An arginine sits in a loop at the center of this site on a Marinobacter protein containing an antitoxin Xre/MbcA/ParS-like toxin-binding domain. The binder is a nanobody, examined through a ranked series of variants. Every structure and every effect on binding is computed, reflecting a prediction model's judgment of the interface rather than a measurement.

Target: MTETRATEELREWAIQEAIALFEGDEMAAMKWMRTAQRGLGNRPPQGLMSTPKGIEKVRTLIGRLEHGVIT

Starting nanobody: QLQLQESGPGLVKPSETLSLTCTVSGGSVLESNDDWGWIRQPPGKGLEWIGDIDDEEHTVYNPSLENRVTISVDTSKNQFSLKLSSVTAADTAVYYCARYQFDPSSGSTSEVRGQGTLVTVSS

Backbone model:
Amino acid sequence: MTETRATEELREWAIQEAIALFEGDEMAAMKWMRTAQRGLGNRPPQGLMSTPKGIEKVRTLIGRLEHGVIT
Amino acid sequence: QLQLQESGPGLVKPSETLSLTCTVSGGSVLESNDDWGWIRQPPGKGLEWIGDIDDEEHTVYNPSLENRVTISVDTSKNQFSLKLSSVTAADTAVYYCARYQFDPSSGSTSEVRGQGTLVTVSS
């Protein structure tokens, strides 16, 4: 399935949001993307980023972490 | 109450395809906030997410496995399935099916996991 422009923009946005979460540290952000996250049911963010629904779940988690809504 | 039950052969020969089915009761594979997935745990190791499928049959796979994995759903039986091709001894593990339920309001995902089934890859 050919990825749409909207999906590409969402993915890019999520990547930038992850980088911002790590205060500009791209290496840390990409490591986080490859690491199983409890907030995603122990799934790595990178694995979910192939669909708009998966990107939205990742972006929602980043938003929680950025604003201190952490359990 | 949601229940997940794995079924399939417990012994698979090297180079063949591992095939498992998860039967869902107390819920529906068509639920729009749910992903239906597979996880495995090799002996003495941690859990490894394999992939999942949503209500629209969109799949996401662990990149390390994606060229060997197919996850599918049979809505008429309320079941979803795993096929892992070209298995080796490294694929010996306890395999679990799981439901991931995303709550958009909290941004949290909850997991319900089946009890697991051991699959041994052996001659």

Numbering runs sequentially along each chain, not by an antibody scheme, and residues are the nanobody's unless marked as the target's. Initially, that arginine, target R43, forms salt bridges with D35 and D52 and lies against W49 and Y100.

What does D54->R do in CDR2, where the aspartate grazes target K53?

Prediction: The variant ranks lower, so the start remains the incumbent. No reliable complex emerges, but a positive charge near a lysine is plausibly unfavorable.

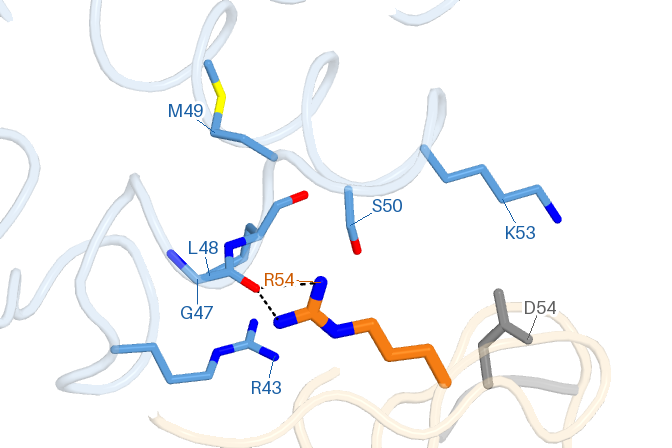
D54->R near target K53 and S50, with the old side chain gray, the new one orange and target residues blue. Each close-up shows one of several predicted models, with close polar atoms joined by dashes; the text follows the consensus of the predictions, so the two can differ.

How do H58->V and G107->H fare together? H58 in CDR2 brushes target T51, while G107 in CDR3 skims target G39, T60 and R64.

Prediction: Modelled affinity falls. The binding geometry is uncertain, and neither replacement can be blamed separately.

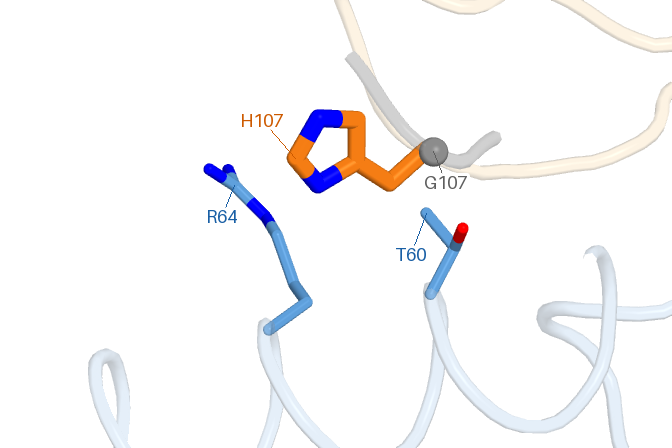
G107->H beside target T60 and R64.

What about V60->N, at a CDR2 valine resting against target L48?

Prediction: Computed affinity rises sharply, and this becomes the incumbent. N60 keeps that contact and adds a hydrogen bond to target S50. An amide probably suits this spot because hydroxyl-bearing residues border the leucine.

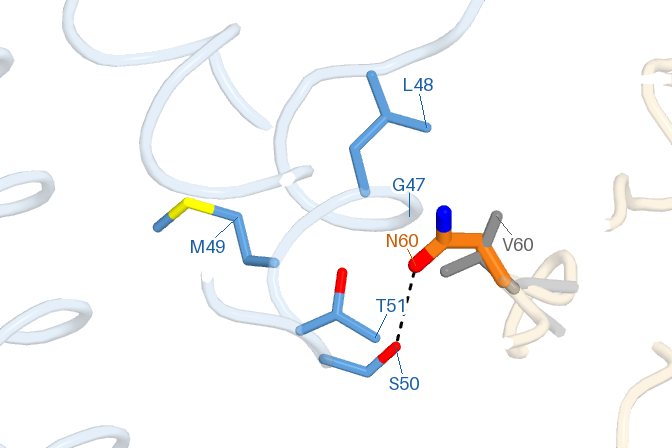
V60->N with target L48, S50 and T51.

What follows from D52->N, Y61->P and F102->I? In CDR2, D52 pairs with target R43 and Y61 grazes target G47. In CDR3, F102 leans on target K57 and T60.

Prediction: The variant ranks far lower, with no dependable placement. Neutralizing the salt bridge is a likely cost, though proline could also distort the backbone.

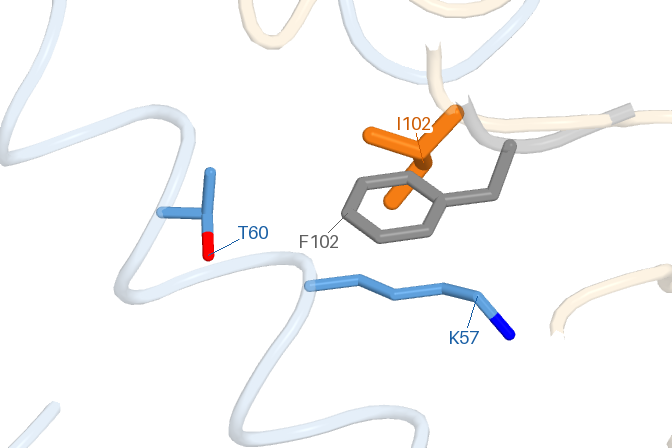
F102->I next to target K57 and T60.

Where do S32->Y, N60->Q and Y100->H lead? S32 in CDR1 brushes target K53, N60 engages target L48 and S50, and Y100 in CDR3 covers target G41 and R43.

Prediction: The trio underperforms in silico. Y32 stays peripheral, Q60 hydrogen-bonds to target T51 instead of S50, and H100 loses target G41. The latter two shifts may outweigh a new contact between binder E56 and target K53.

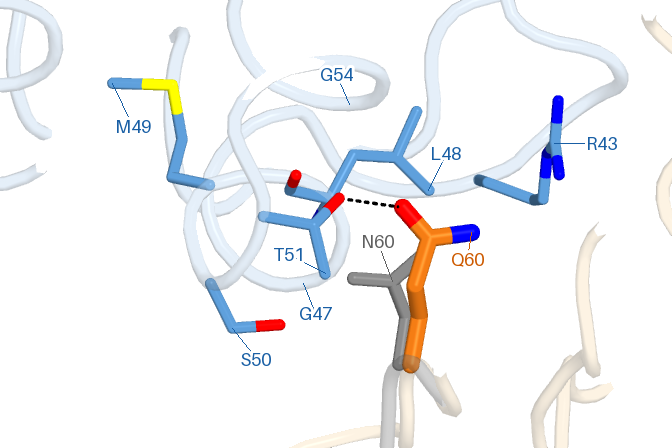
N60->Q among target L48, S50 and T51.

What happens with E111->K, at a CDR3 glutamate only lightly touching target G41 and N42?

Prediction: This is expected to reduce affinity greatly, and the complex cannot be modelled with confidence. The site is rich in arginine and lysine, so charge reversal may matter even with little direct contact.

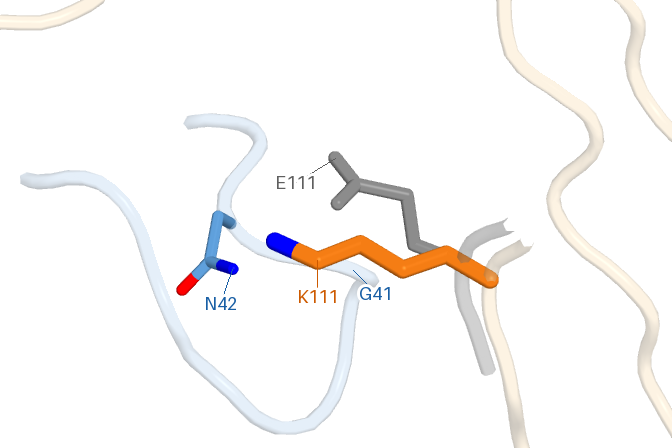
E111->K near target G41 and N42, with the variant laid onto the incumbent's pose.

How about shortening CDR3 side chains with Y100->S, T109->S and E111->D? Y100 lies against target G41 and R43, T109 meets target L40, and E111 skims target G41 and N42.

Prediction: Modelled affinity falls steeply, leaving no trustworthy arrangement. Together, the smaller residues probably cover too little of the target loop.

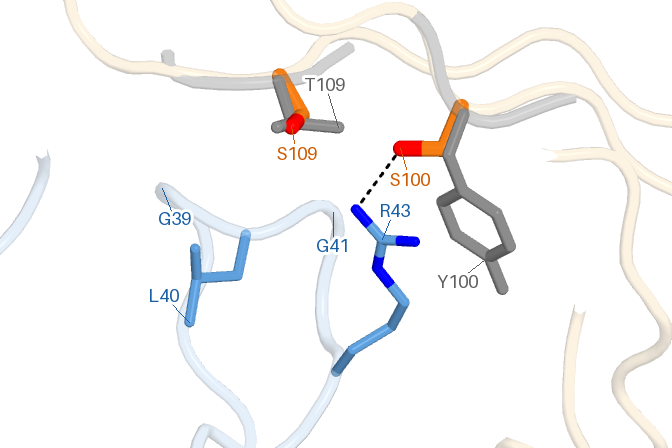
T109->S and Y100->S along target G39, L40, G41 and R43.

What does T109->V change, where threonine sits against target L40?

Prediction: The ranking holds about level, and the incumbent stays. Similarly shaped valine keeps the contact, suggesting that the hydroxyl is dispensable in this design.

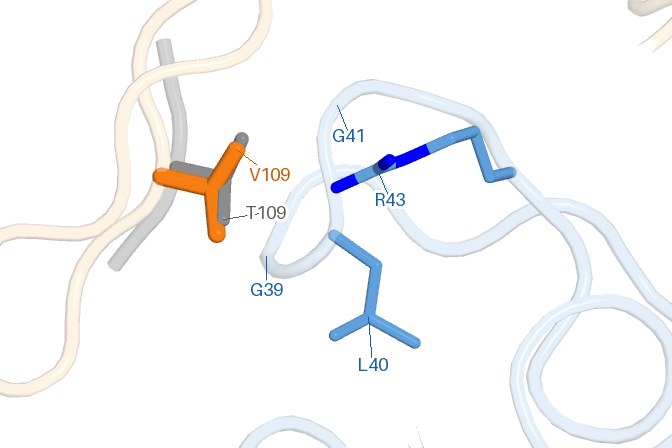
T109->V beside target G39, L40 and G41.

And F102->S, which removes the ring lying on target K57 and T60?

Prediction: Expected affinity is essentially unchanged, and F102 is retained. S102 merely grazes target K57, while N60 gains a hydrogen bond to target T51. Either the ring contributes little or that bond compensates.

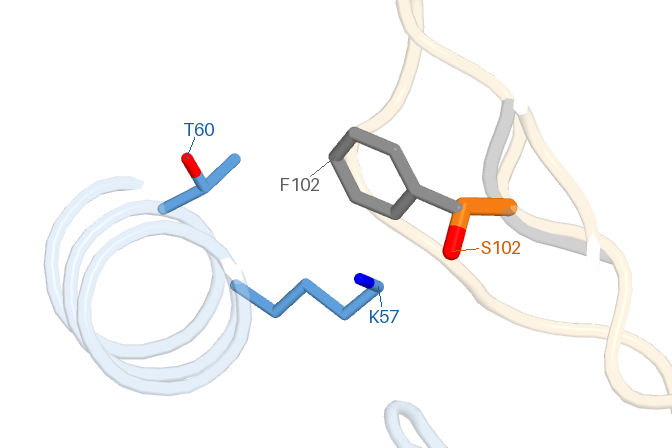
F102->S with target K57 and T60.

What comes of S32->Q, D52->Y and Y100->W? S32 brushes target K53, D52 pairs with target R43, and Y100 contacts target G41 and R43.

Prediction: The variant underperforms badly in silico. Q32 has no stable contact, and Y52 rests on target R43 and L48 without a salt bridge. Framework residues W49 and P63 lose target L48 and Q46, respectively. These losses apparently outweigh a hydrogen bond from W100 to the target's G41 backbone and a salt bridge from binder E56 to target K53.

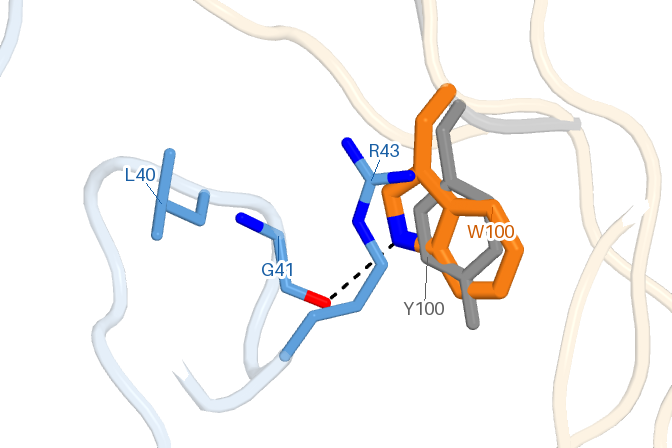
Y100->W near target L40, G41 and R43.

How do two tryptophans, F102->W and T109->W, compare? F102 contacts target K57 and T60, and T109 contacts target L40.

Prediction: The pair is expected to enhance affinity and gives the new incumbent. W102 only skims target T60, but W109 lies against target G39, L40 and K57, with backbone-to-backbone hydrogen bonds to target G39 and G41. S108 and E111 also settle against that loop, and binder E56 pairs with target K53. Closer engagement of the loop may explain the gain, though neither replacement is isolated.

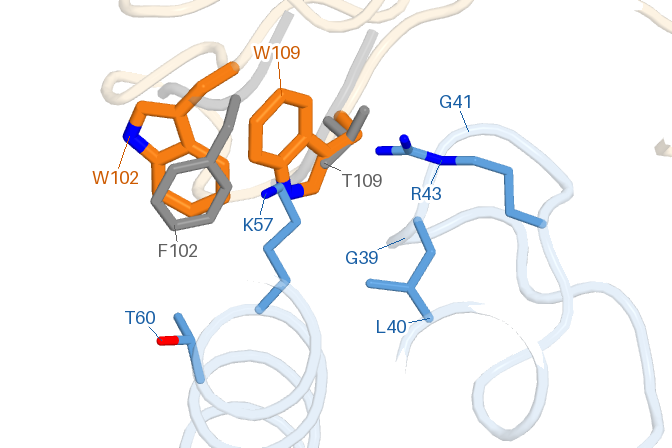
T109->W and F102->W with target G39, L40, G41, K57 and T60.

What about D52->L, E56->D and Y100->V? The two CDR2 acids form salt bridges with target R43 and K53, respectively, while Y100 covers target G41 and R43.

Prediction: Computed affinity falls a long way, and no convincing complex forms. Taking both an acid and a ring away from target R43 is a plausible cause.

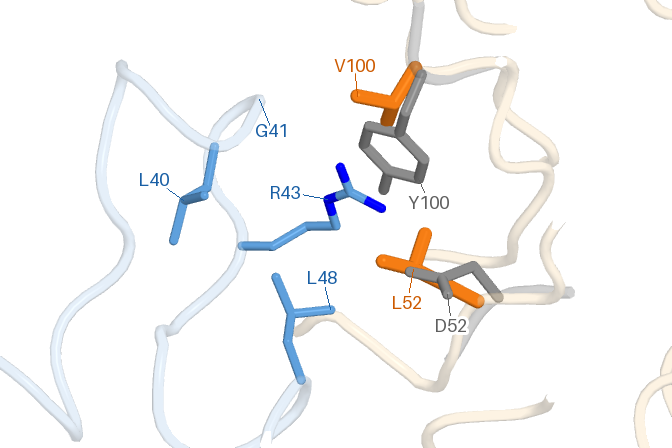
Y100->V and D52->L around target G41, R43 and L48, with the variant laid onto the incumbent's pose.

What does Y100->W do alone, enlarging the ring over target G41 and R43?

Prediction: It ranks lower. W100 adds a hydrogen bond to the target's G41 backbone and W102 settles onto target T60, but E111 loses its hold on target G41. The contacts don't clearly explain the drop; perhaps W100 and W109 compete for room.

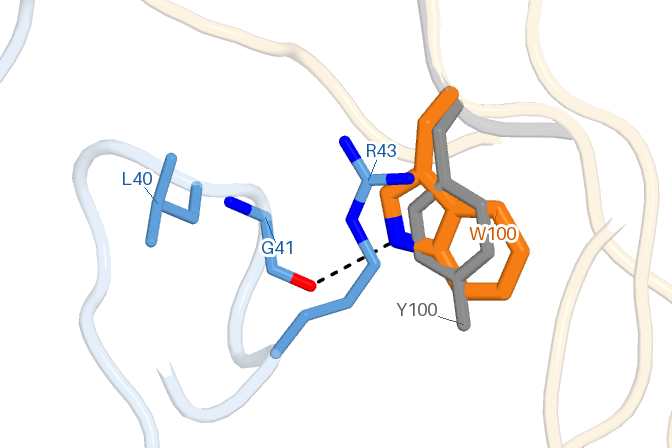
Y100->W against target L40, G41 and R43.

Where do W102->Y, G107->D and W109->T land? W102 grazes target T60, the G107 backbone hydrogen-bonds to target R64, and W109 spans target G39 to G41 and K57.

Prediction: The combination is expected to reduce affinity substantially. D107 gains a salt bridge to target R64, but Y102 makes no lasting contact, and T109 touches target L40 and G41 without the backbone bonds. Binder E56 loses its salt bridge and E111 its contact with target G41, so the cost seems distributed.

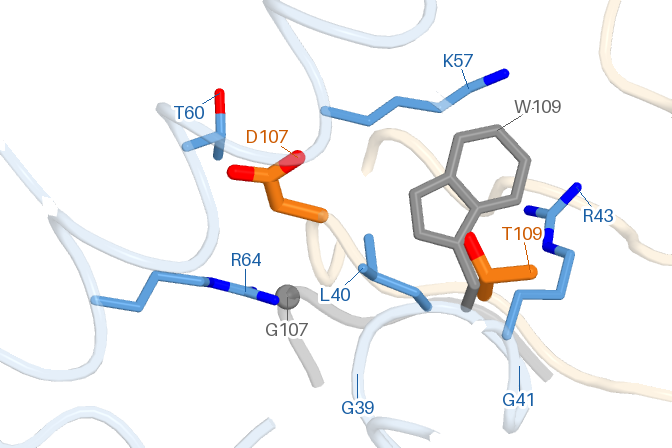
W109->T and G107->D with target G39, L40, G41 and R64.

What results from H58->G, Y100->W and W109->T? H58 now brushes target K53, Y100 covers target G41 and R43, and W109 holds target G39 to G41 and K57.

Prediction: This variant outperforms the incumbent in silico and succeeds it. W100 and T109 hydrogen-bond to the target backbone at G41 and G39, respectively, while G58 grazes target T51. The S32 backbone bonds to target K53, W102 meets target E56, and N60 shifts its bond to the backbone of target S50. A salt bridge from D54 to target K53 disappears, as does S108's contact with target G39. The smaller T109 may accommodate W100, although G58 could also contribute.

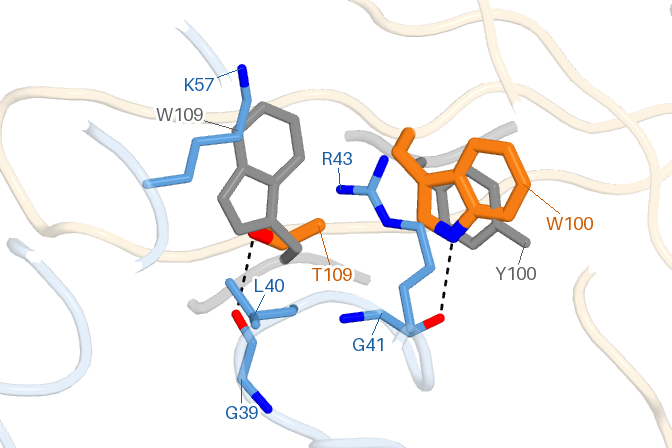
W109->T and Y100->W along target G39, L40, G41 and R43.

How do T59->I and W100->Y play out? T59 in CDR2 skims target S50 and T51, while W100 lies on target G41 and R43 and bonds to the glycine's backbone.

Prediction: Modelled affinity falls, and the incumbent stands. I59 stays marginal, while Y100 keeps the ring contacts without the hydrogen bond. That loss is the likelier cause, though the two replacements are not separated.

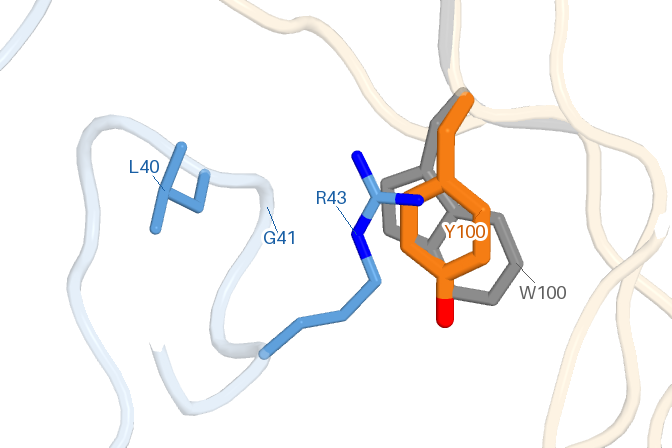
W100->Y beside target L40, G41 and R43.

The best design overall carries H58->G, V60->N, Y100->W and F102->W. It ranks far higher than the start, and its interface is confidently predicted.

Final nanobody: QLQLQESGPGLVKPSETLSLTCTVSGGSVLESNDDWGWIRQPPGKGLEWIGDIDDEEGTNYNPSLENRVTISVDTSKNQFSLKLSSVTAADTAVYYCARWQWDPSSGSTSEVRGQGTLVTVSS

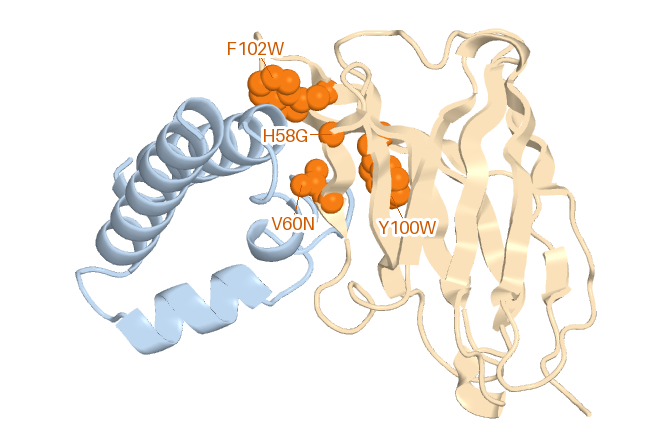
The whole final complex, with the target pale blue, the binder pale orange and side chains that differ from the start as orange spheres.

The predictions favor acids facing the target's basic residues: D35 and D52 at target R43, D35 also at target K57, and D55 at target K53. Framework W49 supplies a broad aromatic surface over target R43, P44, G47 and L48. Nearby, position 60 favors asparagine, which touches the leucine while hydrogen-bonding to target S50 and T51.

Along the target's G39 to R43 loop, the predictions favor a large aromatic at 100 and hydrogen bonds to the exposed backbone. Positions 100 and 109 seem best chosen together, as tyrosine with tryptophan or tryptophan with threonine. Position 102 appears more forgiving.

The choices to avoid, on these predictions, are positive charges at 54 or 111 and tryptophan at both 100 and 109. Replacing D52 or shrinking position 100 also looks risky, though that evidence comes only from combined replacements.